The target is 3-hydroxymyristoyl/3-hydroxydecanoyl-(acyl carrier protein) dehydratase from Bacteroidales.

Target sequence: MNPYISHFQYPVYSGDSVLELIPQREPMVMVDKFFGIDDRDSFSGLTVTEGNLFCCNGILTEEGVIEHFAQSAAARIGFLFVQNNETVPVGFIGAVSKFSIHAYPRVGNELLTVVSIIQEVENITLAGVKSWVEDELIAEGELKIYLNK

Starting minibinder: GEKEKKFLRKLFDASMEEYYKILDKLIERKGKDNPLIVKAKEEFEDVEKGFEKYMKDNAPFRNMGSVDPDILDN

The predicted pose of the binder on its target:
Amino acid sequence: MNPYISHFQYPVYSGDSVLELIPQREPMVMVDKFFGIDDRDSFSGLTVTEGNLFCCNGILTEEGVIEHFAQSAAARIGFLFVQNNETVPVGFIGAVSKFSIHAYPRVGNELLTVVSIIQEVENITLAGVKSWVEDELIAEGELKIYLNK
Amino acid sequence: GEKEKKFLRKLFDASMEEYYKILDKLIERKGKDNPLIVKAKEEFEDVEKGFEKYMKDNAPFRNMGSVDPDILDN
């Protein structure tokens, strides 16, 4: 059961255009779709491919899921600045805390990921992250976003 | 200012340390000569050079890296 499934219909950014939103480049790219923002929530995706750097024995590893979470947050920030025709400031995303992985995604699976703003204090934002494959919640955690603005 | 640049250096160094830890795990799983590992190392080196130019010249820098969450609390 994915309560956000209707938000994952039509990506606003996909393929090469996703690189406009994030600083990472191949082979470190771990987001391939961005669907937009609704209120406090942003929506991003990743289809797991055989040749993905973080894929081993047909499974996306924990480090890959964590990197996907971080890049999902980066894409949200990139989208906000790009949509306002503004330069994305230098920023950093803290490693995911309170991380739980309930199932490992497999090659061919698509991660559908929600980043939700919890709190903002000064230059730091606390966000929750949850990811589904189809109707199954496979991972969740929290991360902090620092923007040098 | 100088205090801001020291903090940015600290965050960047921590970010690269975390990425090199991840790379070590990937090397253990895929081998150091795997083409993806070689390319990832090249990307990390390019990022480091870009940061140095940003710090010296205010050159454009692609800008979102991961850091240890504890560094953001301090």
């Amino acid at each position: 059961m994915n309560p956000y499934i209707s938000h994952f219909q039509y990506p606003v950014y996909s393929g090469d255009s996703v690189l406009e939103l994030i600083p990472q480049r191949e082979p470190m790219v771990m987001v391939d779709k961005f669907f937009g923002i609704d209120d406090r929530d942003s929506f991003s995706g990743l289809t797991v491919t055989e040749g993905n750097l973080f894929c081993c024995n047909g499974i996306l590893t924990e480090e890959g899921v964590i990197e996907h979470f971080a890049q999902s947050a980066a894409a949200r920030i990139g989208f906000l600045f790009v949509q306002n025709n503004e330069t994305v400031p230098v920023g950093f995303i803290g490693a995911v805390s309170k991380f739980s992985i309930h199932a490992y995604p497999r090659v061919g699976n698509e991660l559908l990921t929600v980043v939700s703003i919890i709190q903002e204090v000064e230059n730091i934002t606390l966000a929750g992250v949850k990811s589904w494959v189809e109707d199954e919640l496979i991972a969740e955690g929290e991360l902090k976003i620092y923007l040098n603005k | 200012g100088e205090k801001e640049k020291k903090f940015l250096r600290k965050l960047f160094d921590a970010s690269m340390e975390e990425y090199y830890k991840i790379l070590d795990k990937l090397i253990e799983r895929k081998g150091k000569d795997n083409p993806l590992i070689v390319k990832a190392k090249e990307e990390f080196e390019d990022v480091e050079k870009g940061f140095e130019k940003y710090m010296k010249d205010n050159a454009p820098f692609r800008n979102m890296g991961s850091v240890d969450p504890d560094i953001l609390d301090n």

Every structure and binding outcome here is computed, not measured.

The first design adds E43K and L72Y to the starting binder, our parent (the best design so far). Binder Glu43, in helix 2, grazes target Arg25 and Glu26, while Leu72, in helix 3, rests on target Lys144. Carrying both mutations, the binder forms a predicted interaction far weaker than the parent's. Lys43 only brushes target Glu26, and Tyr72 leaves Lys144 for a faint contact with target Gly94. That lost packing may matter, but neither mutation is isolated.

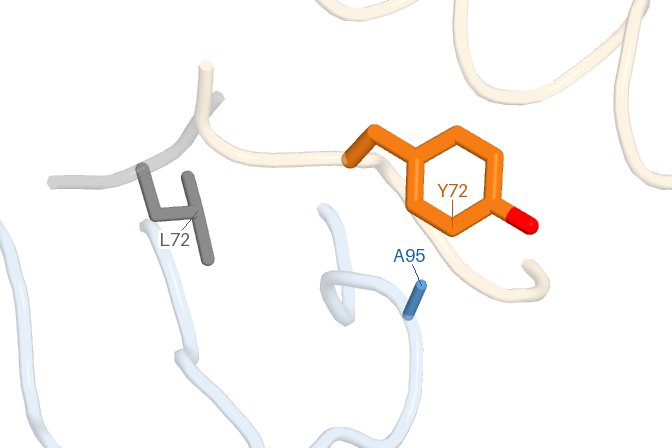
L72Y near target Ala95, with the old binder laid onto the new pose (old side chain gray, new orange, target residues blue). Each close-up shows one of several predicted models, with close polar atoms joined by dashes; the text counts only contacts that most of the models share.

A40W replaces a helix 2 alanine that lightly contacts target Pro27 and Leu53. This variant is predicted to bind far less tightly than the parent. No reliable bound arrangement emerges, possibly because the indole is too large for the space.

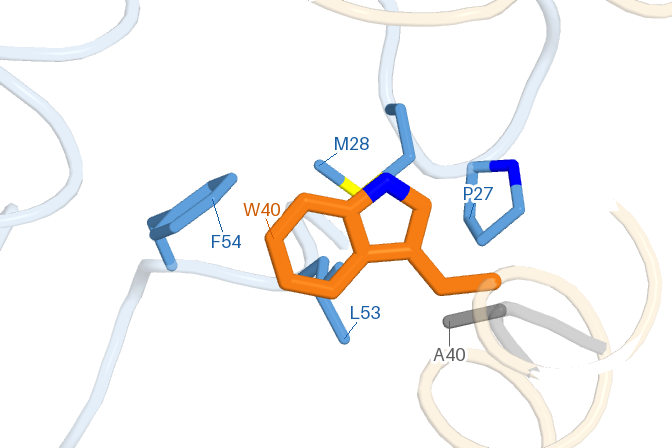
A40W laid onto the earlier design's pose, with target Pro27, Met28, Leu53 and Phe54.

I37R changes a helix 2 isoleucine that skims target Leu53. The variant behaves in the model as a badly compromised binder. Arg37 still skims Leu53, while binder Leu26 loses its packing against target Phe54. These small changes do not fully explain the drop.

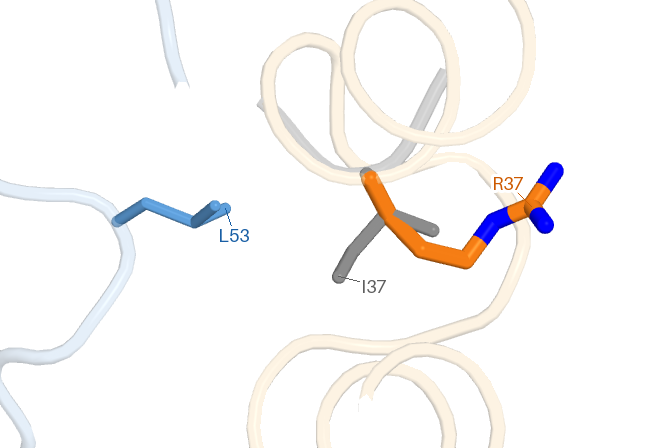
I37R beside target Leu53.

Next come V67Q and L72N. Binder Val67, in a loop, lies against target Phe92 and forms backbone hydrogen bonds with target Ile93 and Ala95; Leu72 meets target Lys144. With this pair, affinity is expected to decrease sharply. Neither new residue holds a steady contact, and the binder shifts, its Phe7 and Leu11 leaving target Tyr146. Polar amides probably substitute poorly for hydrophobic side chains at one or both sites.

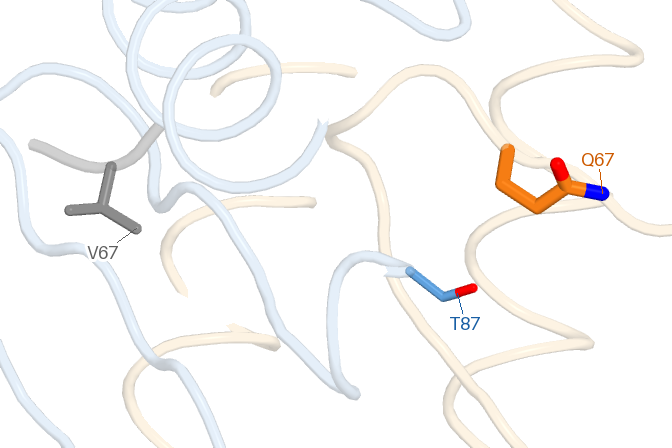
V67Q near target Thr87, with the old binder laid onto the new pose.

L11E and Y19I both alter helix 1. Leu11 contacts target Phe92 and Tyr146; Tyr19 contacts target Met28 and Glu67, hydrogen-bonding to the latter. With these mutations, the modelled complex appears far less stable than the parent's. The binder cannot be placed reliably. Burying a charge against aromatic rings is a plausible cause, though Y19I may contribute.

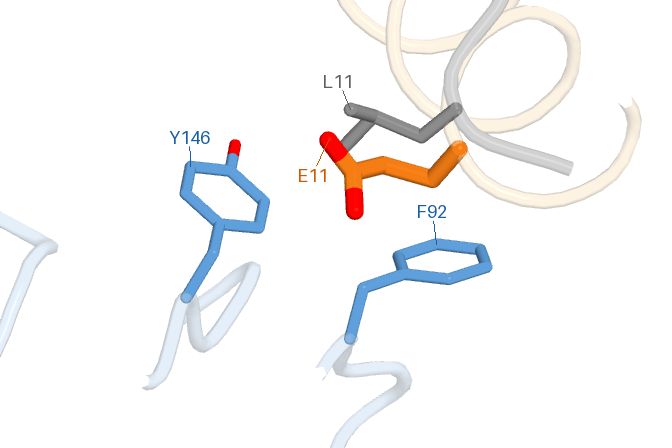
L11E laid onto the earlier design's pose, with target Phe92 and Tyr146.

L11M changes that same leucine against target Phe92 and Tyr146. With it included, the binder is predicted to track the parent closely. Met11 keeps only the Phe92 contact, suggesting that another hydrophobic side chain can suffice. Ties are not carried forward, so the starting binder remains the parent.

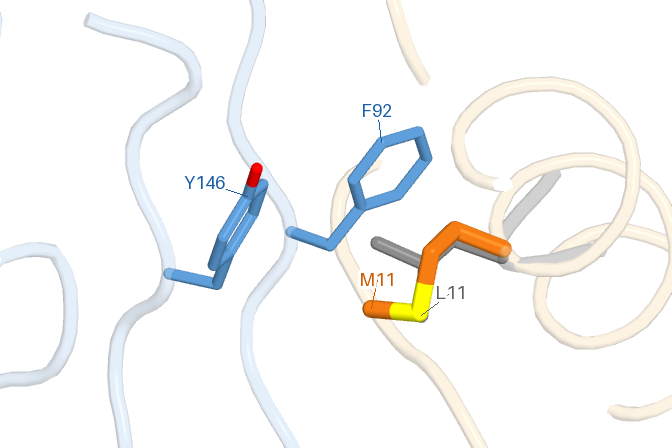
L11M with target Phe92 and Tyr146.

S15I replaces a helix 1 serine that also sits against target Phe92. The computed interaction is weaker than the parent's. Ile15 still meets the ring, but binder Asn63 loses its backbone-to-backbone bond with target Gly91, and binder Met64 slips off target Pro23. The branched side chain may crowd this neighboring segment.

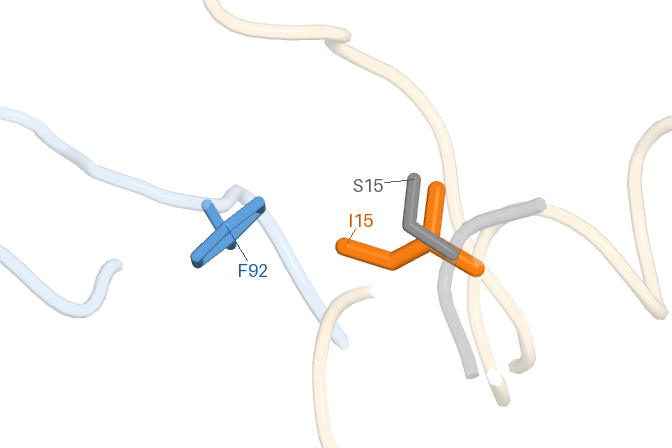
S15I beside target Phe92.

G65V adds a side chain in the binder's strand, where Gly65 pairs its backbone with target Ile93. Taken alone, the variant may well bind as tightly as the parent, according to the prediction. Val65 preserves the pairing and reaches target Phe92, but binder Asn63 loses its backbone bond to target Gly91, perhaps cancelling the gain.

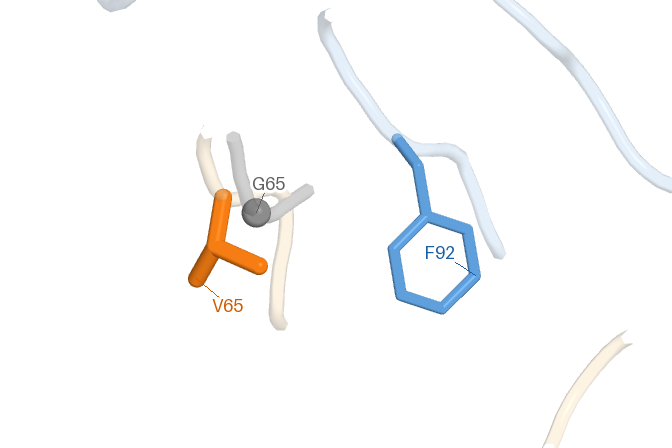
G65V beside target Phe92.

E4P removes a glutamate early in helix 1 that touches and hydrogen-bonds to target Asn148. The modelled variant behaves as a binder equivalent to the parent. Pro4 makes no lasting target contact, so this interaction seems dispensable.

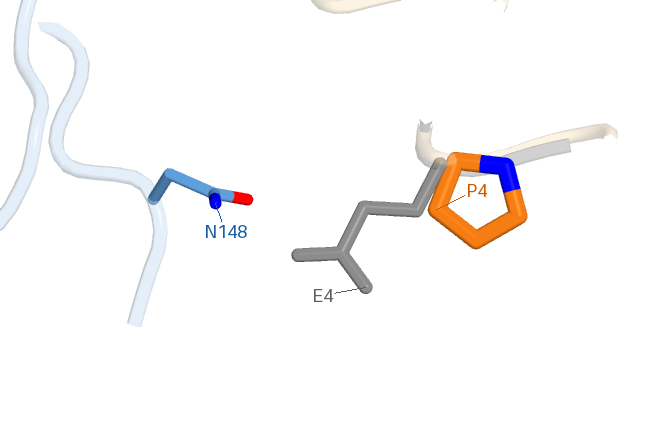
E4P near target Asn148.

Y19H and L26Q come together in helix 1, where Tyr19 engages target Met28 and Glu67 and Leu26 covers target Leu53 and Phe54. Predicted affinity stays about level. His19 only grazes its partners, while Gln26 retains both of its own. Glutamine's methylenes may stand in for leucine, and the tyrosine hydrogen bond looks nonessential.

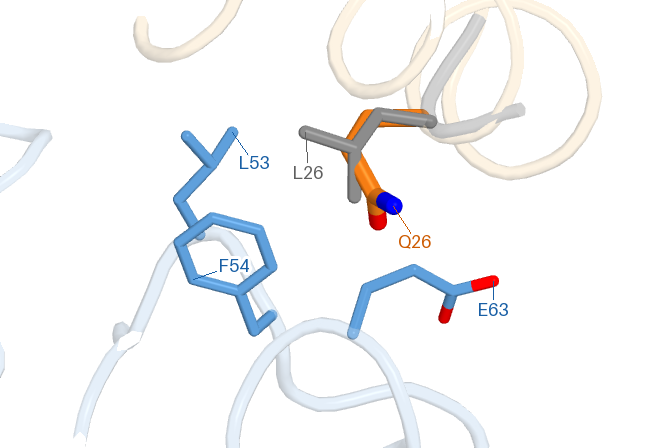
L26Q with target Leu53, Phe54 and Glu63.

I22L and L72I each exchange a side chain for its isomer. Ile22, in helix 1, touches target Phe54, and Leu72 touches target Lys144. Carrying both, the computed complex appears more stable, and this design becomes the parent. Leu22 keeps Phe54 and adds target Glu63; Ile72 settles against target Ile124 and Tyr146. Different branching probably improves the fit while preserving hydrophobicity, though either mutation could be responsible.

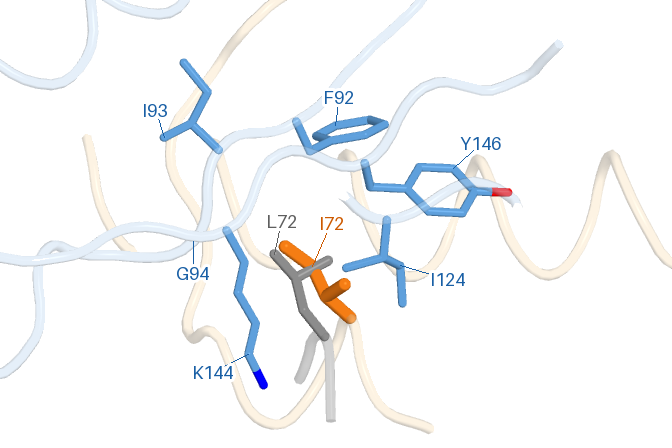
L72I with target Phe92, Ile93, Gly94, Ile124, Lys144 and Tyr146.

On this background, E4Y replaces the glutamate bonded to target Asn148. With it included, the binder is expected to underperform the parent. Tyr4 touches Asn148 without the hydrogen bond, and binder Ser15, Asn63 and Met64 lose contacts with target Phe92, Gly91 and Ile77, respectively. Since proline gives up the same bond harmlessly, these wider disturbances are the likelier cause.

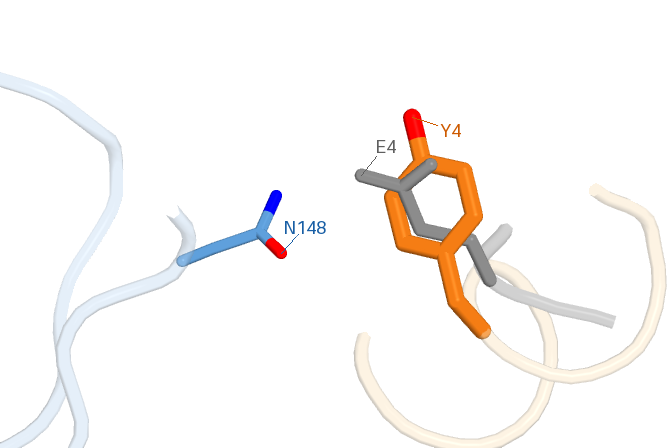
E4Y beside target Asn148.

Consider E43Y with P69A. Glu43 hardly reaches target Arg25 and Glu26, while Pro69, in helix 3, rests on target Gly94 and Ala95. Carrying the pair, the binder forms a stronger predicted interaction than the parent, and both mutations are kept. Tyr43 lies against target Arg25 and Met28, Ala69 retains Gly94, and the backbone of binder Met64 gains a hydrogen bond to target Gln24. An aromatic ring suits arginine and methionine neighbors, which may explain the gain, but P69A could share the credit.

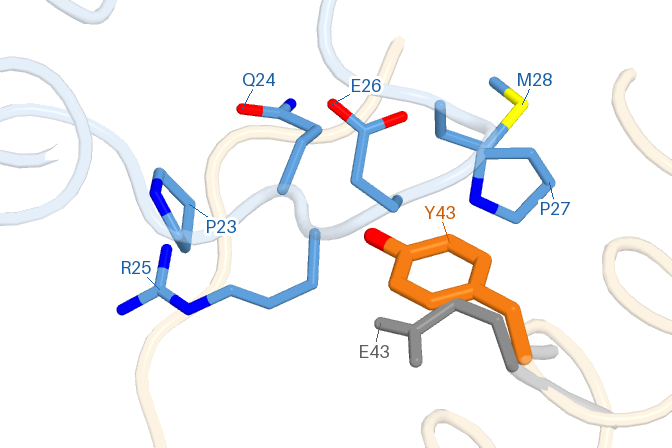
E43Y with target Pro23, Gln24, Arg25, Glu26, Pro27 and Met28.

F12L and L26M alter two helix 1 contacts: Phe12 with target Phe92, and Leu26 with target Leu53 and Phe54. The variant is predicted to bind about as tightly as the parent, which stays in place. Leu12 holds Phe92, and Met26 trades Leu53 for target Glu63. These hydrophobic replacements appear to do comparable work.

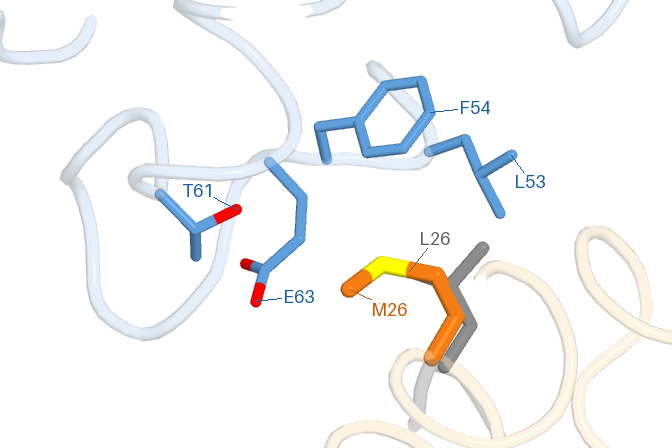
L26M with target Leu53, Phe54, Thr61 and Glu63.

N63Y changes the loop residue just before the binder's strand, where Asn63 hydrogen-bonds to the backbone of target Gly91. The variant behaves in the model as an improved binder and becomes the parent. Tyr63 keeps the backbone-to-backbone bond and adds packing against target Val90 and Phe92, while binder Gly65 gains a backbone bond to Gly91. The ring probably covers this hydrophobic patch and steadies the strand pairing.

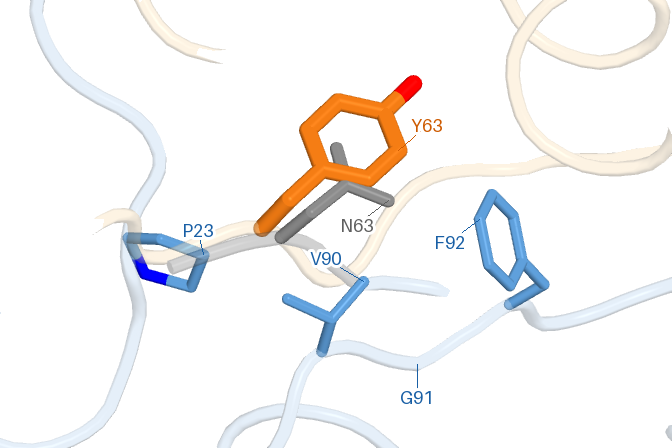
N63Y with target Pro23, Val90, Gly91 and Phe92.

Y19R and A40V revisit the tyrosine on target Met28 and Glu67 and the alanine near target Pro27 and Leu53. With these mutations, affinity is expected to stay roughly put. Arg19 forms a salt bridge with Glu67, and Val40 fits against Pro27 and Leu53. Losing the tyrosine's packing and binder Ser66's hydrogen bond to Glu67 may offset these gains.

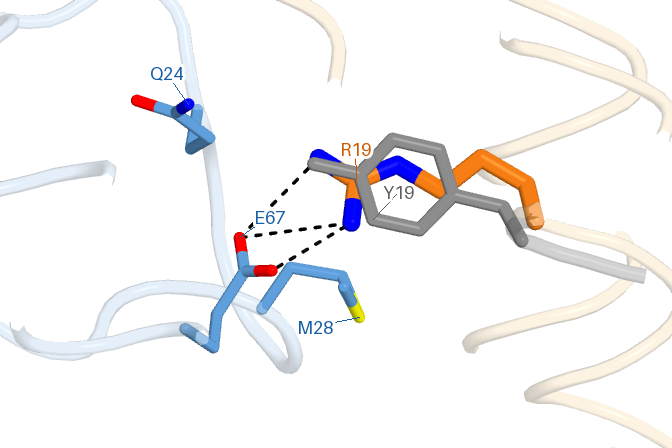
Y19R with target Gln24, Met28 and Glu67.

Y19D and K25L change that same tyrosine and a helix 1 lysine salt-bridged to target Glu63. The modelled complex appears about as stable as the parent's. Asp19 has no persistent target contact, and Leu25 leans against Glu63. With either charge tolerated at position 19, at least in these pairs, bonding to target Glu67 seems to count for little.

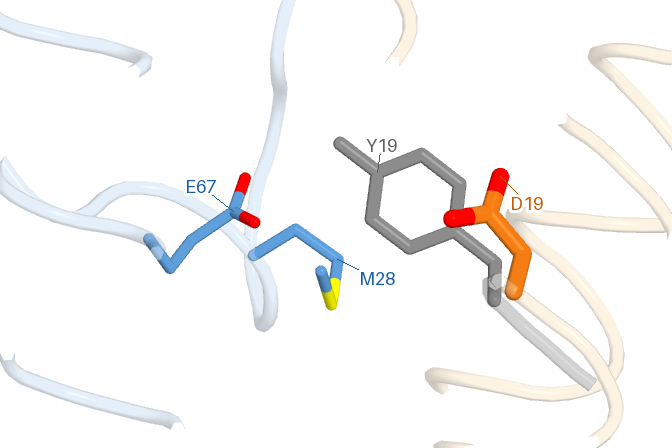
Y19D with target Met28 and Glu67.

The best design overall carries I22L, E43Y, N63Y, P69A and L72I. It is predicted to bind far better than the starting binder, with a confidently modelled interface.

Final sequence: GEKEKKFLRKLFDASMEEYYKLLDKLIERKGKDNPLIVKAKEYFEDVEKGFEKYMKDNAPFRYMGSVDADIIDN

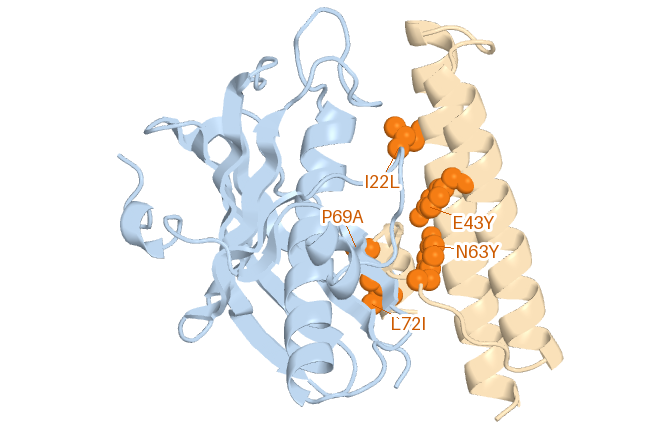
The final complex, with the target pale blue, the binder pale orange and the side chains that differ from the start as orange spheres.

Against this target, the predictions favor a binder whose residues 63 to 67 pair backbones with target Gly91 and Ile93, with binder Met64 nestled among target Pro23, Ala74, Ile77 and Leu147. Target Phe92 is best surrounded by hydrophobic side chains at binder positions 11, 12 and 67, a small residue at 15, and tyrosine at 63, the only gain traced to a single mutation. Leucine at 22 with isoleucine at 72, and tyrosine at 43 with alanine at 69, are favored as pairs that extend the packing.

Binder positions 19, 25 and 26 appear more forgiving, although they are varied only in pairs. The predictions disfavor tyrosine at 4, isoleucine at 15, arginine at 37 and tryptophan at 40. Less certainly, because each comes with a second mutation, they also argue against a charge at 11, glutamine at 67, and tyrosine or asparagine at 72.